# Designing a minibinder for DNA polymerase III subunit epsilon

The target is DNA polymerase III subunit epsilon: MNTSSTPEQNTNEKNSSDENKRIIVLDTETTGMNTEGGPHYMGHRIVEIGAVEIINRKLTGRHFHVYIKPDRAIQEEAIGVHGITDEFLIDKPEYQDIHKEFLDFIKGAELVAHNAPFDTGFMDYEFEKLNPAIGKTDDYCKVTDTLAMAKKIFPGKRNNLDILCDRYGIDNSHRTLHGALLDAEILADVYLLMTGGQTSLQFNAGQQEGEGESIRRAESGRKSLKVLRATADEVEAHQSRLDLVEKSGSCLWRQ

The starting binder is: MDPLYFIFVVVFRAFEAKIAKTTDPEKRRRLQEGKAALIELYFPSDEFDQYTLEELREWVASL

Here is the predicted structure of the unmutated complex.
């Protein structure tokens, strides 16, 4: 079979499983994030996993969705964002109760997440706490980061999920899902649109001859966090924005 | 949940918590300036997602 002109609906599936490769789009919620020394996941636990399956560029309807009882309290700021409370989780399984089913669901697939190191850091930490012999996510999955993809497609633009939905014209009003499963389904649609121009992404990949210079160019366009500071005038101007952050910290979940 | 928004909120609240616990005027001022810079990165400048999780976390820890 020498034709490469129709990669998406090719009948050569019986010769290779790669053409019908499973893609799992995933979102997690956590007890919080470490803002002290050490990795972002240190001392925190996953409290929700939502994942949806794509085969042949279509959602199959298979999904994985669990709430997980952690062995610690959820930080108030995390509750403010995702709405999951300690009380809600009292009767939910612990990570050890669900990890085999979760790993079976994702293993062998391409795993897709927005800012993927956030999620895979927590996942790897959970596997290590349970049993180091389980290994890491990328022992089982190729991991694809949709934030990294978005930065290549829309350099210098804001690439959070809400903005990407607006940019691609995704209408979410019809969805009946909620929590991490809803967010995973939304991200799946964003991913399909980002890769729906797959020929343009493949062309960009083929023009990586100056990749080293591109890497330096990308980093040269931003300020070092160590030198960032606000002047007295900027501090005063930001006071009105503090009200917006307070609203934003609670606006996605009011319950 | 959008992980960029989640990260922003957690880092913002970490600045606020450090400010509340800090009595040294110079350290408190630097924390206030960091919080204001974080807000500037996230809302008007579209620069927030150019920083890694580790860079943002270490920023808070270093102040």
């Amino acid at each position: 079979m020498n034709t490469s002109s129709t990669p998406e609906q090719n009948t050569n599936e019986k010769n290779s499983s790669d053409e019908n490769k499973r893609i799992i789009v995933l979102d997690t919620e956590t007890t919080g994030m470490n803002t002290e020394g050490g990795p972002h996941y240190m001392g925190h636990r996953i409290v929700e996993i939502g994942a949806v399956e794509i085969i042949n560029r279509k959602l199959t309807g298979r999904h994985f969705h669990v709430y997980i009882k952690p062995d610690r309290a959820i930080q108030e700021e995390a509750i403010g964002v995702h709405g999951i409370t300690d009380e809600f989780l009292i009767d939910k399984p612990e990570y050890q109760d669900i990890h085999k089913e979760f790993l079976d669901f994702i293993k062998g697939a391409e795993l897709v997440a927005h800012n993927a190191p956030f999620d895979t850091g927590f996942m790897d930490y959970e596997f290590e706490k349970l049993n180091p012999a389980i290994g890491k996510t990328d022992d089982y999955c190729k991991v694809t980061d949709t934030l990294a993809m978005a930065k290549k497609i829309f350099p210098g633009k804001r690439n959070n999920l809400d903005i990407l939905c607006d940019r691609y014209g995704i209408d979410n009003s019809h969805r009946t899902l909620h929590g991490a499963l809803l967010d995973a389904e939304i991200l799946a649609d964003v991913y399909l649109l980002m890769t729906g121009g797959q020929t343009s992404l493949q062309f960009n990949a083929g023009q990586q001859e100056g990749e080293g210079e591109s890497i330096r160019r990308a980093e040269s366009g931003r300020k070092s966090l160590k030198v960032l500071r606000a002047t007295a005038d900027e501090v005063e101007a930001h006071q009105s924005r503090l009200d917006l952050v307070e609203k934003s910290g609670s606006c996605l979940w009011r319950q | 949940m959008d992980p960029l928004y989640f990260i922003f909120v957690v880092v913002f609240r970490a600045f606020e918590a450090k400010i509340a616990k800090t009595t040294d005027p110079e350290k408190r001022r630097r924390l206030q300036e960091g919080k204001a810079a974080l807000i500037e990165l996230y809302f008007p400048s579209d620069e927030f997602d150019q920083y890694t999780l580790e860079e943002l976390r270490e920023w808070v820890a270093s102040l």

All structures and outcomes here are computed rather than measured, with each effect judged by comparing predicted interfaces.

1. What does Y51→H do in the binder's third helix? Result: predicted binding is unchanged, so the starting design remains the template, the best design so far. Y51 lies against target R222 and L225 and hydrogen-bonds to the backbone of K223. Histidine keeps none of these contacts, and the binder shifts position. That this costs nothing apparent suggests the tyrosine's contacts are dispensable.

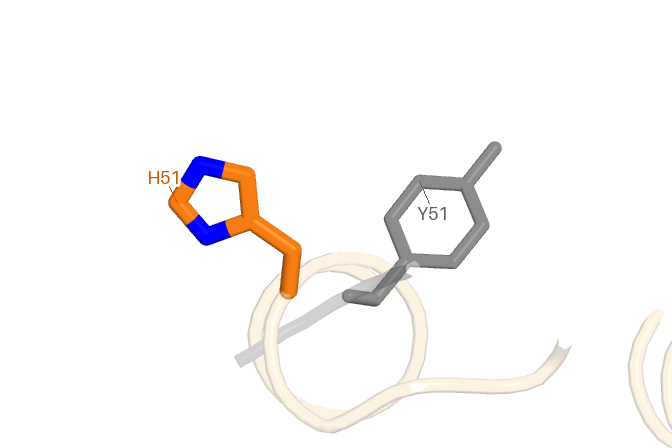
Y51→H with the old binder laid onto the new pose, the old side chain gray and the new one orange; target residues, blue in close-ups, are too distant to appear here. These views use one predicted model apiece and draw its polar contacts as dashes; only those that persist from model to model count as bonds in the text.

2. What happens with R13→F in the first helix, P44→H in the second and E47→D in the following loop? Result: predicted binding is improved, and this becomes the template. F13 rests against target E77, as the arginine does, while positions 44 and 47 have no stable contact before or after. Elsewhere, binder M1 gains a backbone hydrogen bond with target T28, and binder F6 trades target V81 for M33. The gain may come from these adjustments, but no single mutation can be credited.

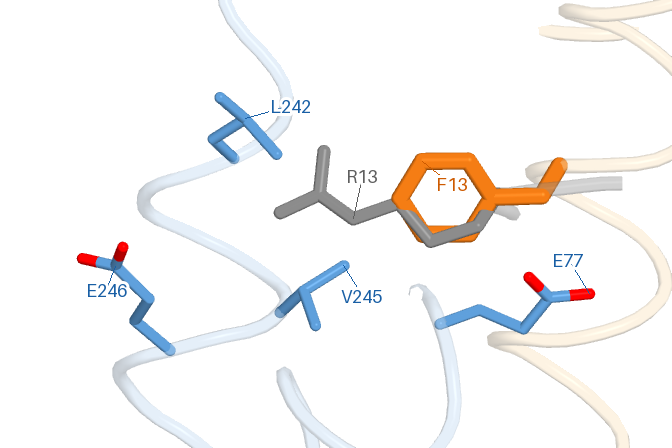
R13→F, with target E77, L242, V245 and E246.

3. Does shortening an acidic side chain in the second helix, E40→D, matter? Result: it is expected to hurt. E40 hydrogen-bonds to target H238 while sitting near the like charge of E234. Aspartate still touches H238 but forms no hydrogen bond, and binder D49 loses its backbone bond to target K151. The cost need not come from the H238 bond, since aspartate also holds its charge closer to the backbone and suits helices less well.

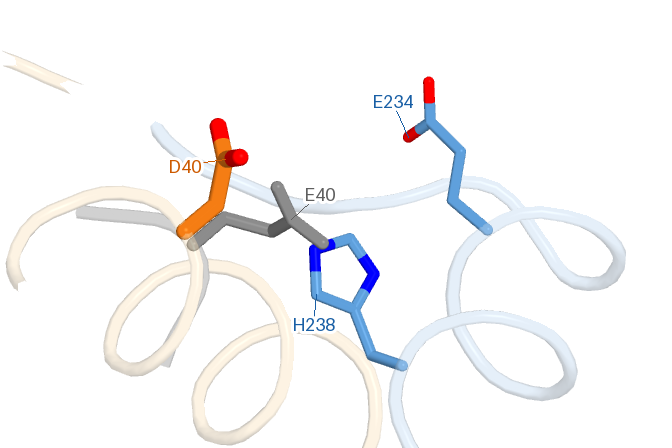
E40→D, with target E234 and H238.

4. How does S45→Y fare in the loop after the second helix? Result: predicted binding is reduced. Serine only grazes target R158, and the much larger tyrosine brushes R158, R217, K223 and E234 without settling against any of them. Binder F8 and F12 gain contact with target V245, so the contacts offer no clear reason for the decline.

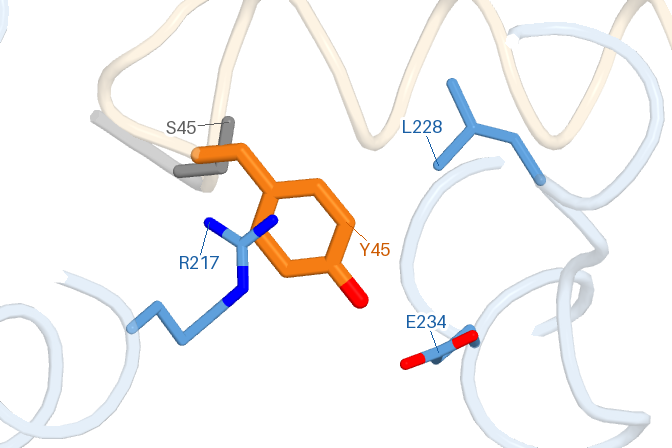
S45→Y, with target R217, L228 and E234.

5. What about F43→L, in the second helix? Result: the mutation is predicted to impair binding. Leucine preserves the backbone hydrogen bond to target R158 and adds contact with R241. Farther away, binder R57 loses a hydrogen bond to the backbone of target N34. Replacing the ring may alter how the binder's helices sit, though the local contacts do not explain the loss.

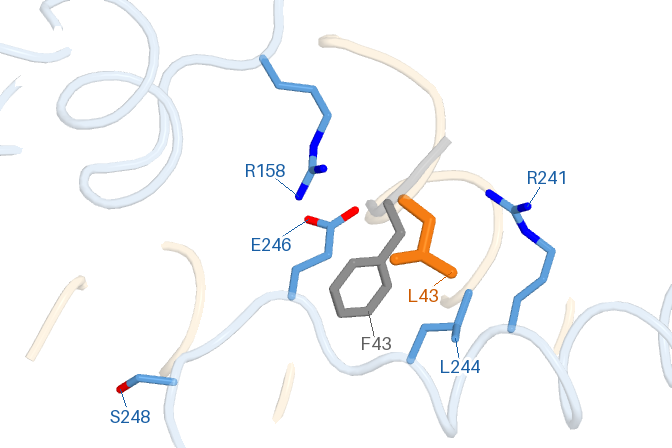
F43→L, with target R158, R241, L244, E246 and S248.

6. What if F43→Y is combined with Q50→K and W59→F in the third helix? Result: together they are predicted to be harmful. Y43 retains the backbone bond to target R158. K50 loses the glutamine's contacts with target R222, and F59 loses the tryptophan's packing against L225 and L228 and its hydrogen bond to the L225 backbone. The binder also moves, and the blame cannot be divided among the three mutations.

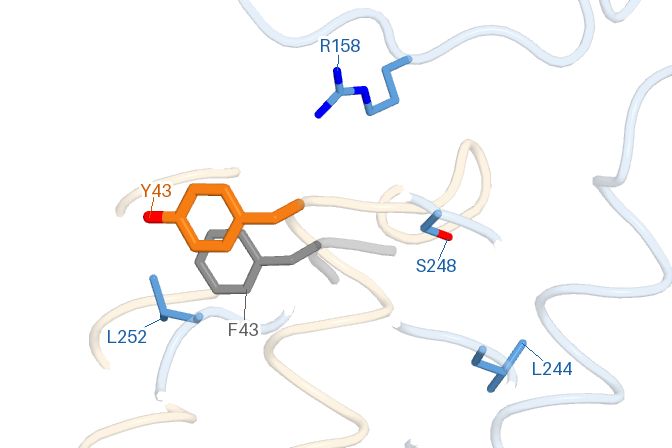
F43→Y, with target R158, L244, S248 and L252.

7. What comes of P3→F in the first helix, with E55→Q and W59→M in the third? Result: predicted binding is sharply reduced. P3 sits against target N115 and F118, whereas phenylalanine keeps only F118. Q55 gives up the salt bridge to target R222, and M59 meets W253 instead of L225 and L228. In the shifted pose, binder M1 and D2 lose hydrogen bonds to target T28, E29 and L161. A bulky ring at position 3 might dislodge the binder's N-terminus, but this round does not isolate it.

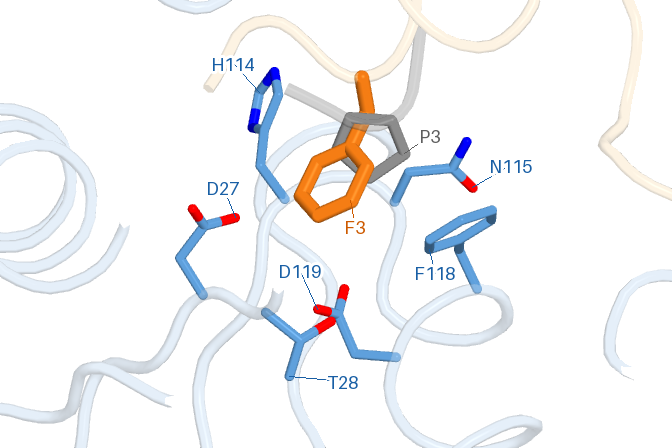
P3→F, with target D27, T28, H114, N115, F118 and D119.

8. How does the second helix respond to the hydrophobic swap E40→L? Result: it is expected to hurt badly. Leucine removes the like-charge pairing with target E234 and cannot make the glutamate's hydrogen bond to H238. The binder can no longer be placed reliably, so there are no new contacts to interpret. A greasy side chain may be a poor match for these polar neighbors.

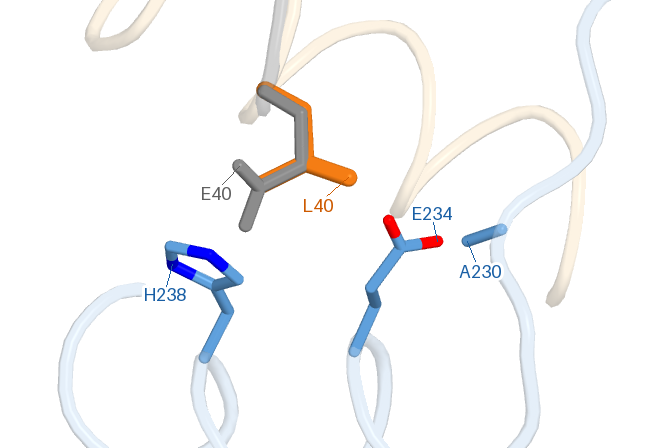
E40→L, with target A230, E234 and H238.

9. And what if that side chain is removed altogether, with E40→G? Result: the mutation is predicted to be harmless, and the template stays as it is. Glycine makes no lasting contact, shedding both the bond to target H238 and the likely repulsion from E234. Those effects may cancel. The bond is evidently not essential, which suggests that aspartate and leucine bring penalties of their own.

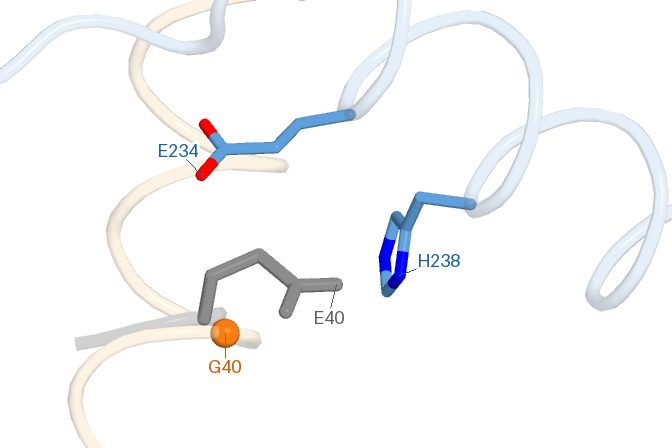
E40→G, with target E234 and H238.

10. What do M1→H and D2→Y at the N-terminus do alongside W59→L? Result: the combination is predicted to impair binding. M1 hydrogen-bonds through its backbone to target D27, T28 and E29 and nestles against E29, V81 and H82, all of which histidine loses. Y2 leaves target N160 and L161 and only skims D183, while L59 loses L225 and L228 as the binder shifts. Releasing the N-terminus is a plausible cause, though the mutations are not separated.

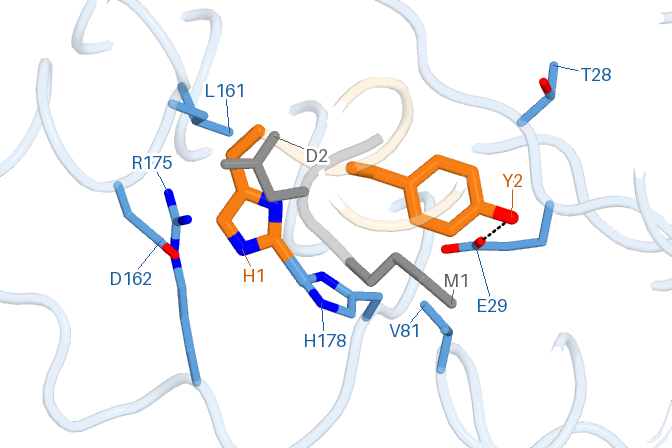
M1→H and D2→Y with the old binder laid onto the new pose, among target residues including T28, E29, V81 and L161.

11. What is the effect of D2→L on its own? Result: predicted binding is greatly reduced. D2 touches target N160 and L161 and hydrogen-bonds to the L161 backbone. Leucine's side chain has no oxygen to accept such a bond, and no trustworthy pose emerges. This points to the aspartate as an anchor.

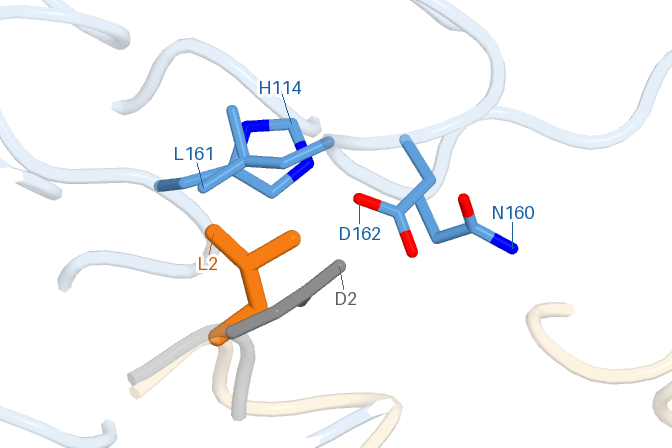
D2→L laid onto the earlier design's pose, with target H114, N160, L161 and D162.

12. How does a small polar residue do there, with D2→T? Result: it is predicted to be very harmful. The aspartate's hold on target N160 and L161 again gives way to an uncertain placement. Threonine can hydrogen-bond, so polarity alone seems insufficient, and the site probably favors the carboxylate's charge or geometry.

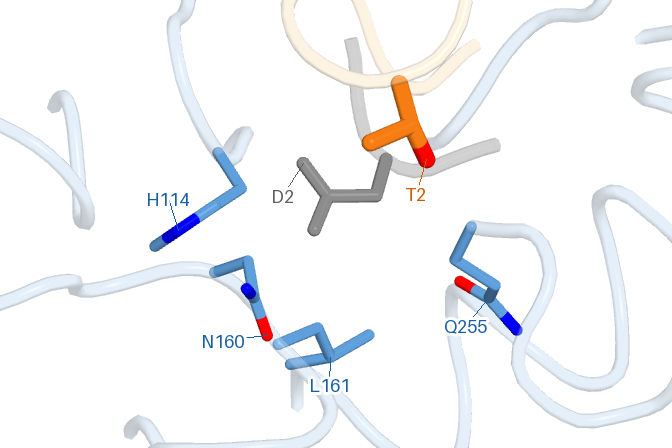
D2→T, with target H114, N160, L161 and Q255.

13. What does W59→F do by itself in the third helix? Result: it is predicted to improve binding and joins the template. Phenylalanine lacks the indole NH, and the tryptophan's contacts with target L225 and L228 give way to packing against L252 and W253, suitable partners for a nonpolar ring. As the pose shifts, binder F6, I7 and A14 regain contact with target V81, F118 and T35, respectively. Reseating the first helix may supply the benefit. The decline in round 6 therefore probably reflects the other mutations or the combination.

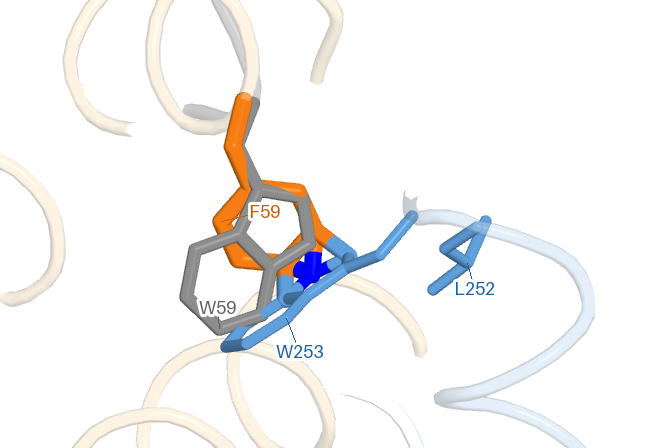
W59→F with the old binder laid onto the new pose, beside target L252 and W253.

14. What follows from one mutation in each helix, I7→V, E33→D and R57→L? Result: the set is expected to hurt. The smaller V7 keeps target M33 but loses F118, and D33 loses the glutamate's contact with target V245. R57 lies along target N34, T35, G38 and P39 and hydrogen-bonds to the backbones of E36 and G38, whereas leucine touches only T35. Losing those bonds could matter, but the pose shifts and any of the three may contribute.

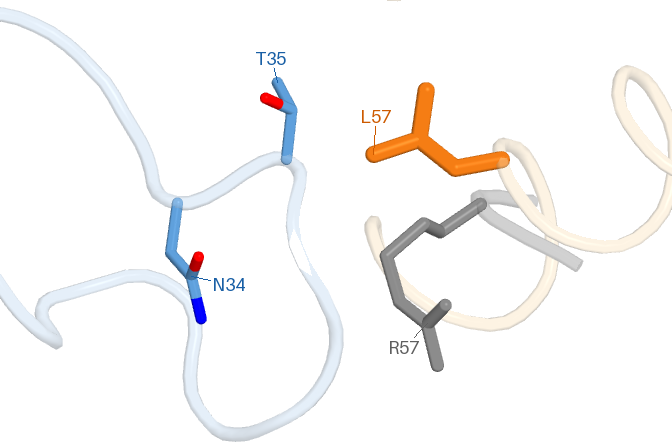
R57→L with the old binder laid onto the new pose, beside target N34 and T35.

15. What about a negative charge in the third helix, Y51→D? Result: predicted binding is improved, and the mutation is kept. In this template Y51 has no stable target contact, and neither does its replacement. The binder shifts, and its R57 gains contact with target M33 and H40 and a hydrogen bond to the N34 backbone, while binder D46 and D49 give up some contacts. The benefit appears indirect, perhaps through a better fit around R57.

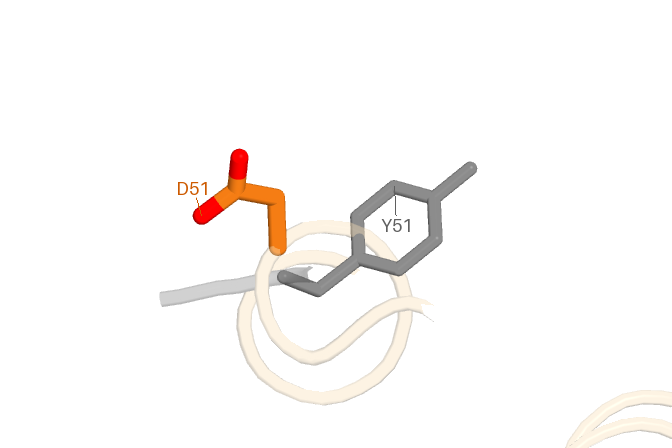
Y51→D with the old binder laid onto the new pose and no target residue near enough to draw.

The best design comes from round 15 and carries R13→F, P44→H, E47→D, Y51→D and W59→F. Its predicted binding is greatly improved over the start, and its interface is modelled with confidence.

Its sequence is: MDPLYFIFVVVFFAFEAKIAKTTDPEKRRRLQEGKAALIELYFHSDDFDQDTLEELREFVASL

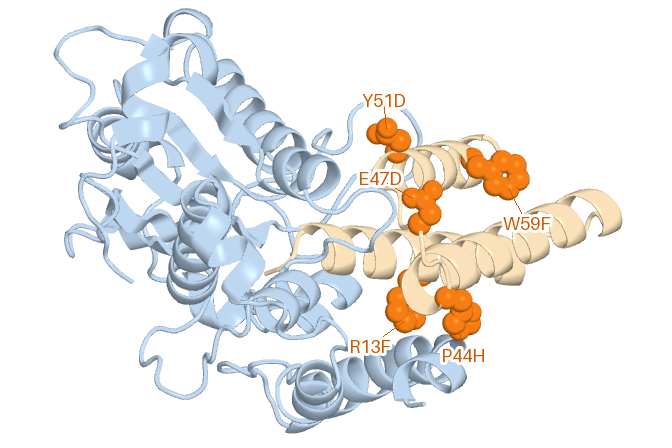
The whole final complex, with the target pale blue, the binder pale orange and the side chains that differ from the start as orange spheres.

The predictions favor a binder anchored by its N-terminus. Binder M1 offers backbone hydrogen bonds to target D27, E29 and D183, while aspartate at position 2 bonds to the backbone of target L161. A largely hydrophobic helix face follows, with binder P3, L4, F6, I7, V9 and V10 covering target M33, V81, F118 and L147. Polar contacts complete the interface: binder Y42 bonds to target R158 and N160, binder D49 pairs with target K151, and a long hydrogen-bond donor, binder R57, reaches the backbones of target N34 and G38.

The predictions also prefer phenylalanine to tryptophan at binder position 59 and, with that in place, aspartate to tyrosine at 51, although neither holds a steady target contact in the final model. They argue most strongly against leucine or threonine at 2 and leucine at 40, and also against aspartate at 40, leucine at 43 and tyrosine at 45. Keeping binder M1, P3, I7 and R57 looks prudent, though each is changed only alongside other mutations.